Q: The target is the CobW C-terminal domain of human zinc-regulated GTPase metalloprotein activator 1B: IVTITFEVPGNAKEEHLNMFIQNLLWEKNVRNKDNHCMEVIRLKGLVSIKDKSQQVIVQGVHELYDLEETPVSWKDDTERTNRLVLLGRNLDKDILKQLFIATV

The starting antibody Fv is: VH: QVQLVQSGAEVKKPGASVKVSCKAFGYTITDYDIHWVRQAPGQGLEWVGWIDPQKGKTVYAQKFQGRVTMTRDTSISTAYMELSRLRSDDTAVYYCAREDRQTWALDIWGQGTMVTVSS VL: DIQMTQSPSSVSASVGDRVTIACRASESVRKYVNWYQQRPGKAPQLLIYAADDLESGVPSRFSGSGSGTDFTLTINSLQPEDFATYYCQQDWLEPWTFGGGTKLEIK

Predicted complex (target, then binder):
Amino acid sequence: IVTITFEVPGNAKEEHLNMFIQNLLWEKNVRNKDNHCMEVIRLKGLVSIKDKSQQVIVQGVHELYDLEETPVSWKDDTERTNRLVLLGRNLDKDILKQLFIATV
Amino acid sequence: QVQLVQSGAEVKKPGASVKVSCKAFGYTITDYDIHWVRQAPGQGLEWVGWIDPQKGKTVYAQKFQGRVTMTRDTSISTAYMELSRLRSDDTAVYYCAREDRQTWALDIWGQGTMVTVSS
Amino acid sequence: DIQMTQSPSSVSASVGDRVTIACRASESVRKYVNWYQQRPGKAPQLLIYAADDLESGVPSRFSGSGSGTDFTLTINSLQPEDFATYYCQQDWLEPWTFGGGTKLEIK
Repeated sequence: IVTITFEVPGNAKEEHLNMFIQNLLWEKNVRNKDNHCMEVIRLKGLVSIKDKSQQVIVQGVHELYDLEETPVSWKDDTERTNRLVLLGRNLDKDILKQLFIATV
Repeated sequence: QVQLVQSGAEVKKPGASVKVSCKAFGYTITDYDIHWVRQAPGQGLEWVGWIDPQKGKTVYAQKFQGRVTMTRDTSISTAYMELSRLRSDDTAVYYCAREDRQTWALDIWGQGTMVTVSS
Repeated sequence: DIQMTQSPSSVSASVGDRVTIACRASESVRKYVNWYQQRPGKAPQLLIYAADDLESGVPSRFSGSGSGTDFTLTINSLQPEDFATYYCQQDWLEPWTFGGGTKLEIK
């Protein structure tokens, strides 16, 4: 079991973000470079969703997840960045980061 | 006001167990992770682990794996940390602290619980 | 595990002084360093999160800076209530780790 963390600048498209999370938690078809299935046990994040001014919290445990819009807005004069932390087995940070980048 | 109130000081013998409680006031305990951090006399702060009070998911620092159990009772807004097979070097003040959902910093701390392990 | 190294371990200063405390991470933690104040016999209190963001209710004489591996807490115009121990802590990667602390004493 390992924990990985990364940042990705930009705004995620909500449809693509949901697909990213569902592929990790529900379909379990994301593989590392050794071709082993990545098992995500917990997902935590603070993300920026396209066309939303509010910060969005991502929480996932096993096959359940939630996106919760918070009352806090992104600052106008700073680049928005998405932060994710994943706990699990066979996780590959670079692959997961690239898959998240594809949602932006 | 938002606060965390912990149970009182404990004196234990080596090999015993201790269970410390942490009661939340002024907020919904299931909305925030609770961390446990300890401080040996005259020493710095050491992270023990966390619990998600809503789902009961826990993560423990490797050093404590197998000896620590974190639980909660949401009906009374209380988190617990139990440490078993106590040793003299477990003597410390044990803090519970709330993780802010956006900053992830520990924004609210309990007053601490002194646990003394002596022969 | 990411080690957090604080310096100095202690410092003596007078009311009105400016004090700078350093914290170094063993690998990059981006901006994800928090600072806590602990008065004798009390629990730690959050001062700064994300390297340079001041927690609500914290006096503006406190400021933080840094990114990557090198971080600084600065206290301008020390007040009597500022004599305490200060801890840095990273929340970039578990396990979360704290610096060894810096004790600020009155001269």

A: Every structure and binding outcome discussed here is computed by a prediction model rather than measured.

Q: Numbering each chain sequentially, with H: and L: for the antibody's chains and no prefix for the target, what does H:Q102->I do?

A: Predicted affinity decreases sharply. In CDR-H3, the glutamine hydrogen-bonds to Q55 and rests against T70 and V72. Isoleucine cannot form that bond, but this design has no reliable bound structure, so the cause is uncertain. The start remains the template, the best design so far.

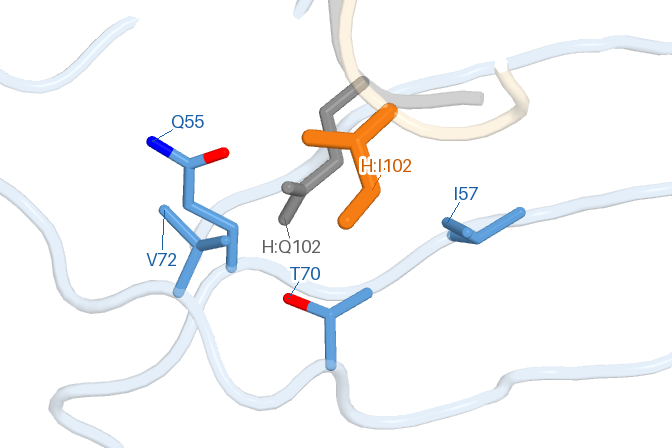
H:Q102->I, with the old side chain gray, the new one orange, and target residues Q55, I57, T70 and V72 blue. Only one of the repeated predictions is pictured each time, with dashes for its possible hydrogen bonds; the text goes by what most predictions agree on, which may be fewer bonds.

Q: What about L:W92->H/L:E94->S in CDR-L3?

A: The pair is predicted to be strongly deleterious. L:W92 lies across T5, F6 and E7 on a target strand, while L:E94 only grazes T3. Losing the broad tryptophan ring is a plausible cause, though the changes come together and the new contacts cannot be trusted.

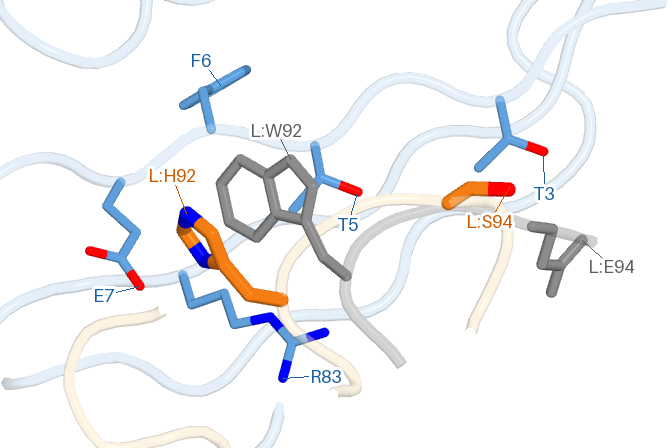
L:W92->H/L:E94->S with T3, T5, F6, E7 and R83.

Q: How does H:D33->W/L:Y32->H fare?

A: Predicted affinity is far lower than the template's. H:D33 in CDR-H1 forms a salt bridge with R42, which bulky, neutral tryptophan cannot replace. L:Y32 in CDR-L1 hydrogen-bonds to E7 and packs against E7 and R83. The altered antibody is not placed with confidence, and either change could be responsible.

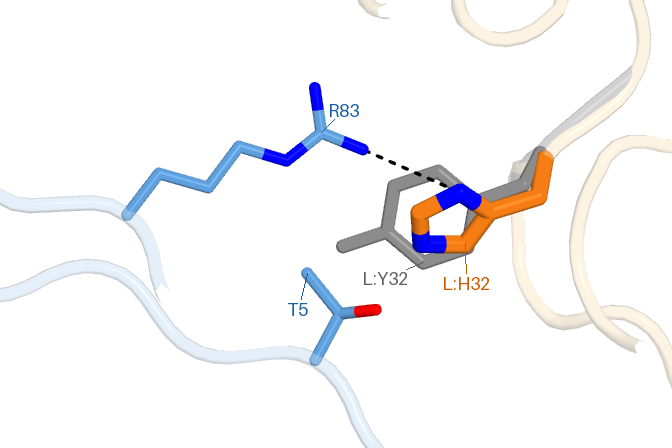
L:Y32->H with T5 and R83, the old binder laid onto the new pose.

Q: And L:D91->N?

A: It is predicted to be neutral, and the template stays. This CDR-L3 aspartate holds R83 through a salt bridge and a backbone hydrogen bond. Asparagine, similar in size but uncharged, keeps only the hydrogen bond, suggesting that the charge adds little here.

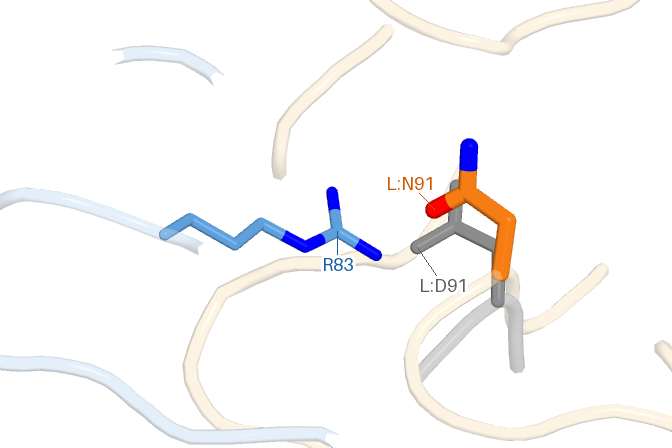
L:D91->N beside R83.

Q: What happens with H:R101->Y?

A: It is expected to reduce affinity greatly. The CDR-H3 arginine pairs with the acidic E68, and tyrosine has no positive charge to offer. That loss may be the reason, although no dependable binding mode emerges to show where the ring goes.

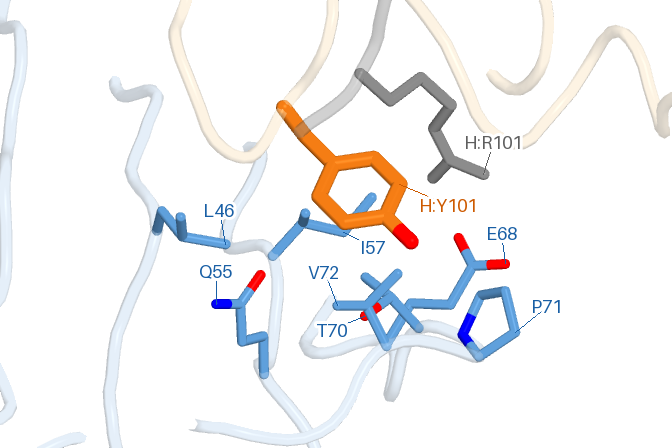
H:R101->Y with target residues including L46, I57, E68 and T70.

Q: Back in CDR-L3, what does L:D91->E do?

A: Predicted affinity decreases. Glutamate keeps both links to R83, so the local contacts do not explain it. Elsewhere, H:D52 gains packing and a salt bridge with R42, while H:K57 comes near the similarly charged R89. The interface may be shifting unfavorably overall.

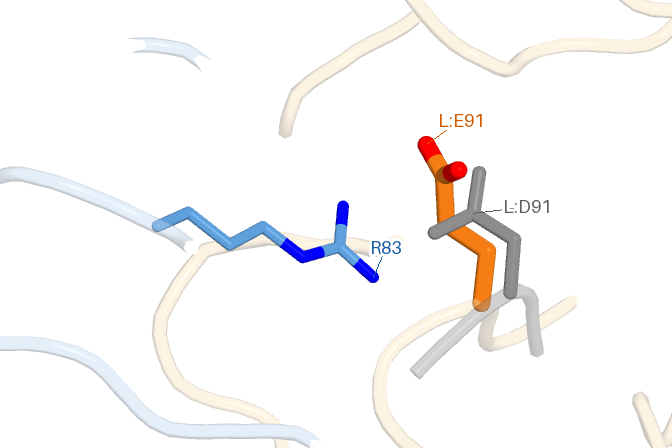
L:D91->E beside R83.

Q: How about H:Q102->T?

A: This change is expected to enhance affinity, and the design becomes the template. Threonine gives up the Q55 hydrogen bond and the V72 contact, keeps T70 and now touches L46. Its short, branched side chain may suit this partly nonpolar patch, and the bond to Q55 appears dispensable.

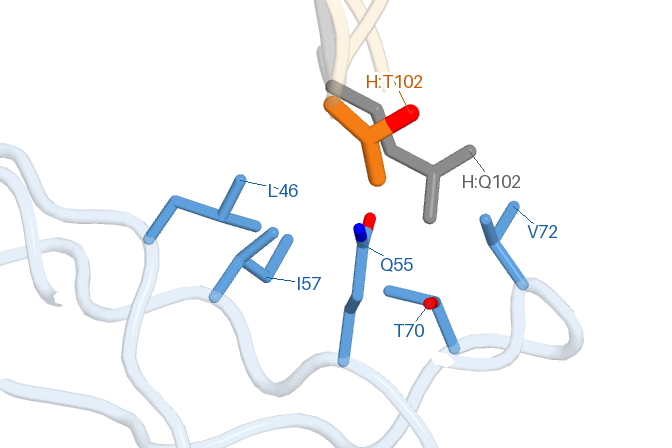
H:Q102->T among L46, Q55, I57, T70 and V72.

Q: On that template, what follows from L:W92->D?

A: It is predicted to destabilize the complex severely. The tryptophan covers T5, F6 and E7 and here also makes a backbone hydrogen bond to T5. With aspartate, the antibody finds no convincing placement. A small acid probably cannot replace the ring's packing, and E7 may repel it.

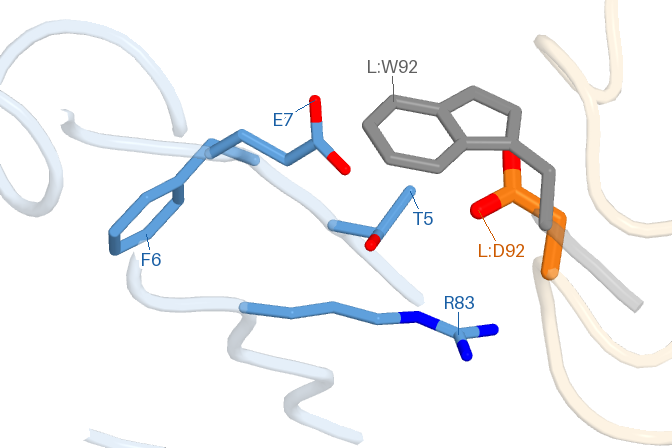
L:W92->D with T5, F6, E7 and R83.

Q: What does H:K57->I/L:L93->D give?

A: Predicted affinity is much higher, and both changes enter the template. In CDR-H2, the lysine leans on I41, whereas isoleucine meets R42 and V61. In CDR-L3, the leucine touches T3 and T5, and aspartate keeps only T5.

Around them, H:D52 gains a salt bridge with R42, H:V59 meets L87 and H:T102 reaches the target's I57, while L:R30 loses its packing against E7. Removing a positive charge near R42 may help CDR-H2 settle, but neither change can be credited alone.

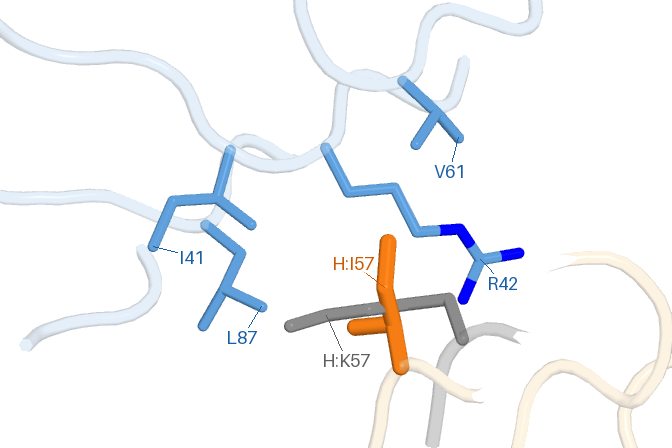
H:K57->I with I41, R42, V61 and L87.

Q: What is the effect of L:Y32->F?

A: It is predicted to be deleterious. Phenylalanine preserves the ring's contacts with E7 and R83 but lacks the hydroxyl, and the hydrogen bond to E7 disappears. That bond therefore seems to contribute beyond the packing.

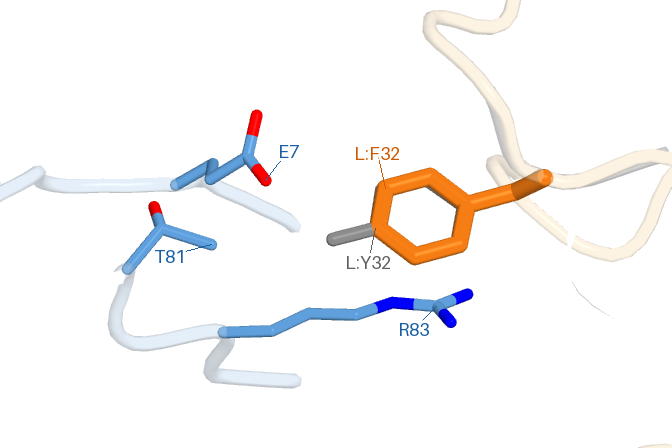
L:Y32->F with E7, T81 and R83.

Q: And H:E99->Y/L:R30->K?

A: Predicted affinity is lower. H:E99 in CDR-H3 forms a salt bridge with K44, whereas tyrosine makes no lasting contact. L:R30 in CDR-L1 pairs with E7, which lysine only brushes. H:R101 also loses its bridge to E68 and sits near the positive K44, H:W104 trades K44 for L46, and H:T102 leaves L46. The lost charge pairs probably outweigh a new backbone hydrogen bond between L:W92 and R83, though each change's share is unknown.

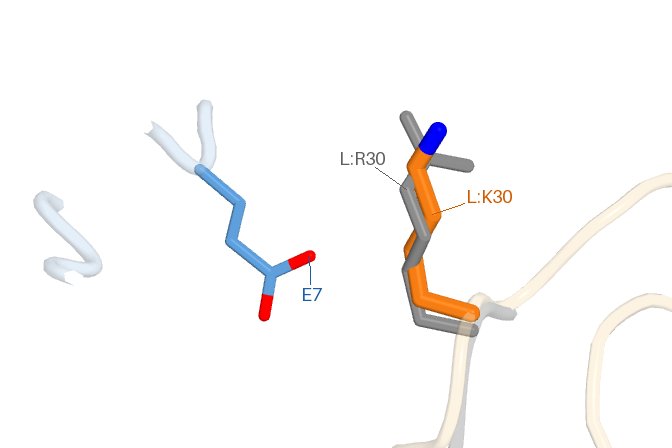
L:R30->K beside E7.

Q: How does H:T102->I compare with the template?

A: Predicted affinity increases slightly, so isoleucine is carried forward. It keeps L46 and T70 and exchanges the target's I57 for V72, reasonable company for a nonpolar side chain. Yet the same residue is predicted to be strongly deleterious in the starting design. The two isoleucine designs differ only at H:57 and L:93, so its effect apparently depends on that background, in a way the contacts do not explain.

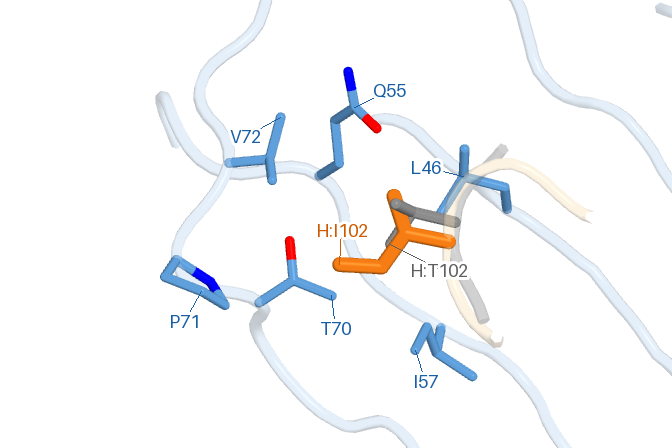
H:T102->I among L46, Q55, I57, T70, P71 and V72.

Q: What about L:D91->Q?

A: Predicted affinity is essentially unchanged, and the template keeps aspartate. Glutamine retains the backbone hydrogen bond to R83 without the salt bridge. L:W92 gains contact with R83 but loses its backbone bond to T5, and H:I102 leaves L46. As with asparagine, the charge looks optional.

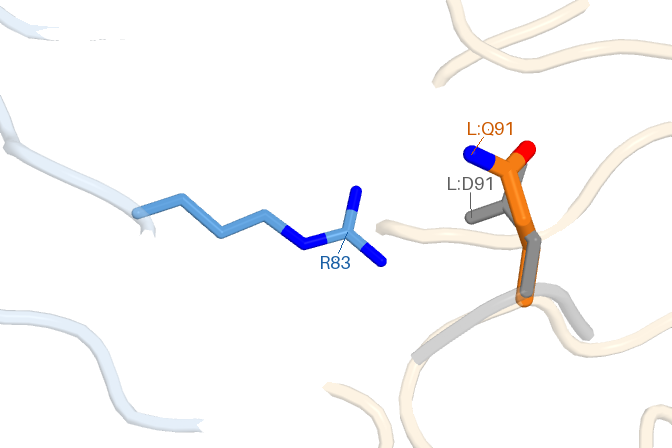
L:D91->Q beside R83.

Q: What happens with L:Y32->E?

A: It is expected to reduce affinity markedly. Glutamate still packs against R83 and adds a salt bridge there, but loses both the hydrogen bond and the packing with E7. Other contacts shuffle: H:I102 moves from L46 to I57, which H:R101 leaves, L:R30 packs against E7, and L:W92 touches R83 while losing its backbone bond to T5. An extra charge pair seems a poor substitute for the ring and hydroxyl.

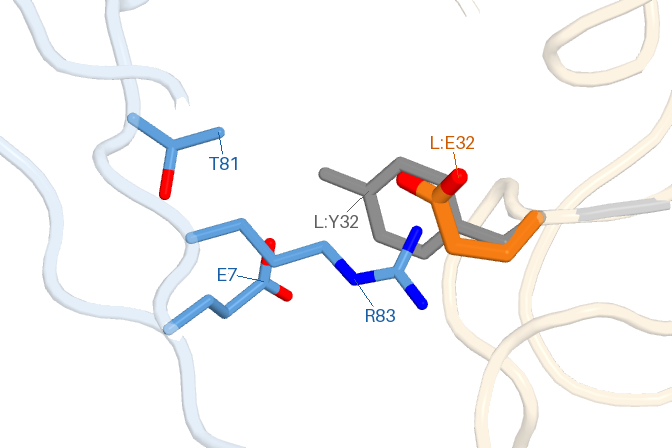
L:Y32->E with E7, T81 and R83.

Q: Which design comes out best overall?

A: The one carrying H:K57->I/H:Q102->I/L:L93->D, with a confidently modelled interface and far higher predicted affinity than the start. Its sequence is: VH: QVQLVQSGAEVKKPGASVKVSCKAFGYTITDYDIHWVRQAPGQGLEWVGWIDPQKGITVYAQKFQGRVTMTRDTSISTAYMELSRLRSDDTAVYYCAREDRITWALDIWGQGTMVTVSS VL: DIQMTQSPSSVSASVGDRVTIACRASESVRKYVNWYQQRPGKAPQLLIYAADDLESGVPSRFSGSGSGTDFTLTINSLQPEDFATYYCQQDWDEPWTFGGGTKLEIK

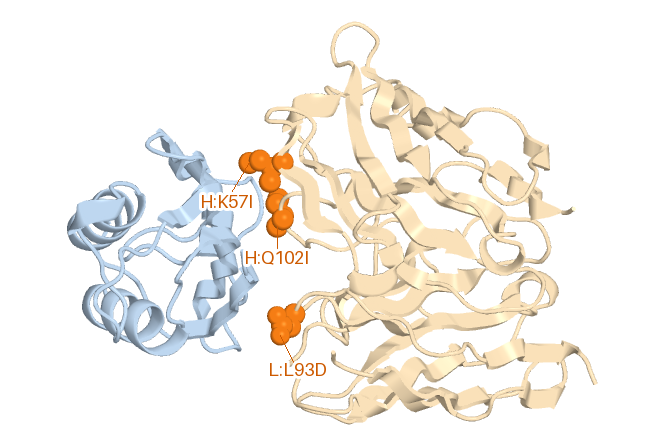
The whole final complex, with the target pale blue, the binder pale orange and side chains that differ from the start as orange spheres.

Q: So what does this target want from a binder?

A: The predictions favor complementary charges along its strands: acids at H:33 and H:52 for R42, an acid at H:99 for K44, and arginines at H:101 for E68 and L:30 for E7. Of these, only H:101 is changed in isolation. They also favor tryptophan at L:92 over T5, F6 and E7, and tyrosine at L:32, its hydroxyl bonded to E7. H:W104 covers K44, G45, R83 and V85, though it is never varied.

At H:102, a branched side chain against L46 and T70 is preferred: threonine in the starting background, or isoleucine once the jointly favorable H:I57 and L:D93 are present. L:91 accepts aspartate, asparagine or glutamine. The predictions argue against glutamate there, against replacing the aromatics at L:32 and L:92, and against trading the heavy chain's salt bridges for bulky rings.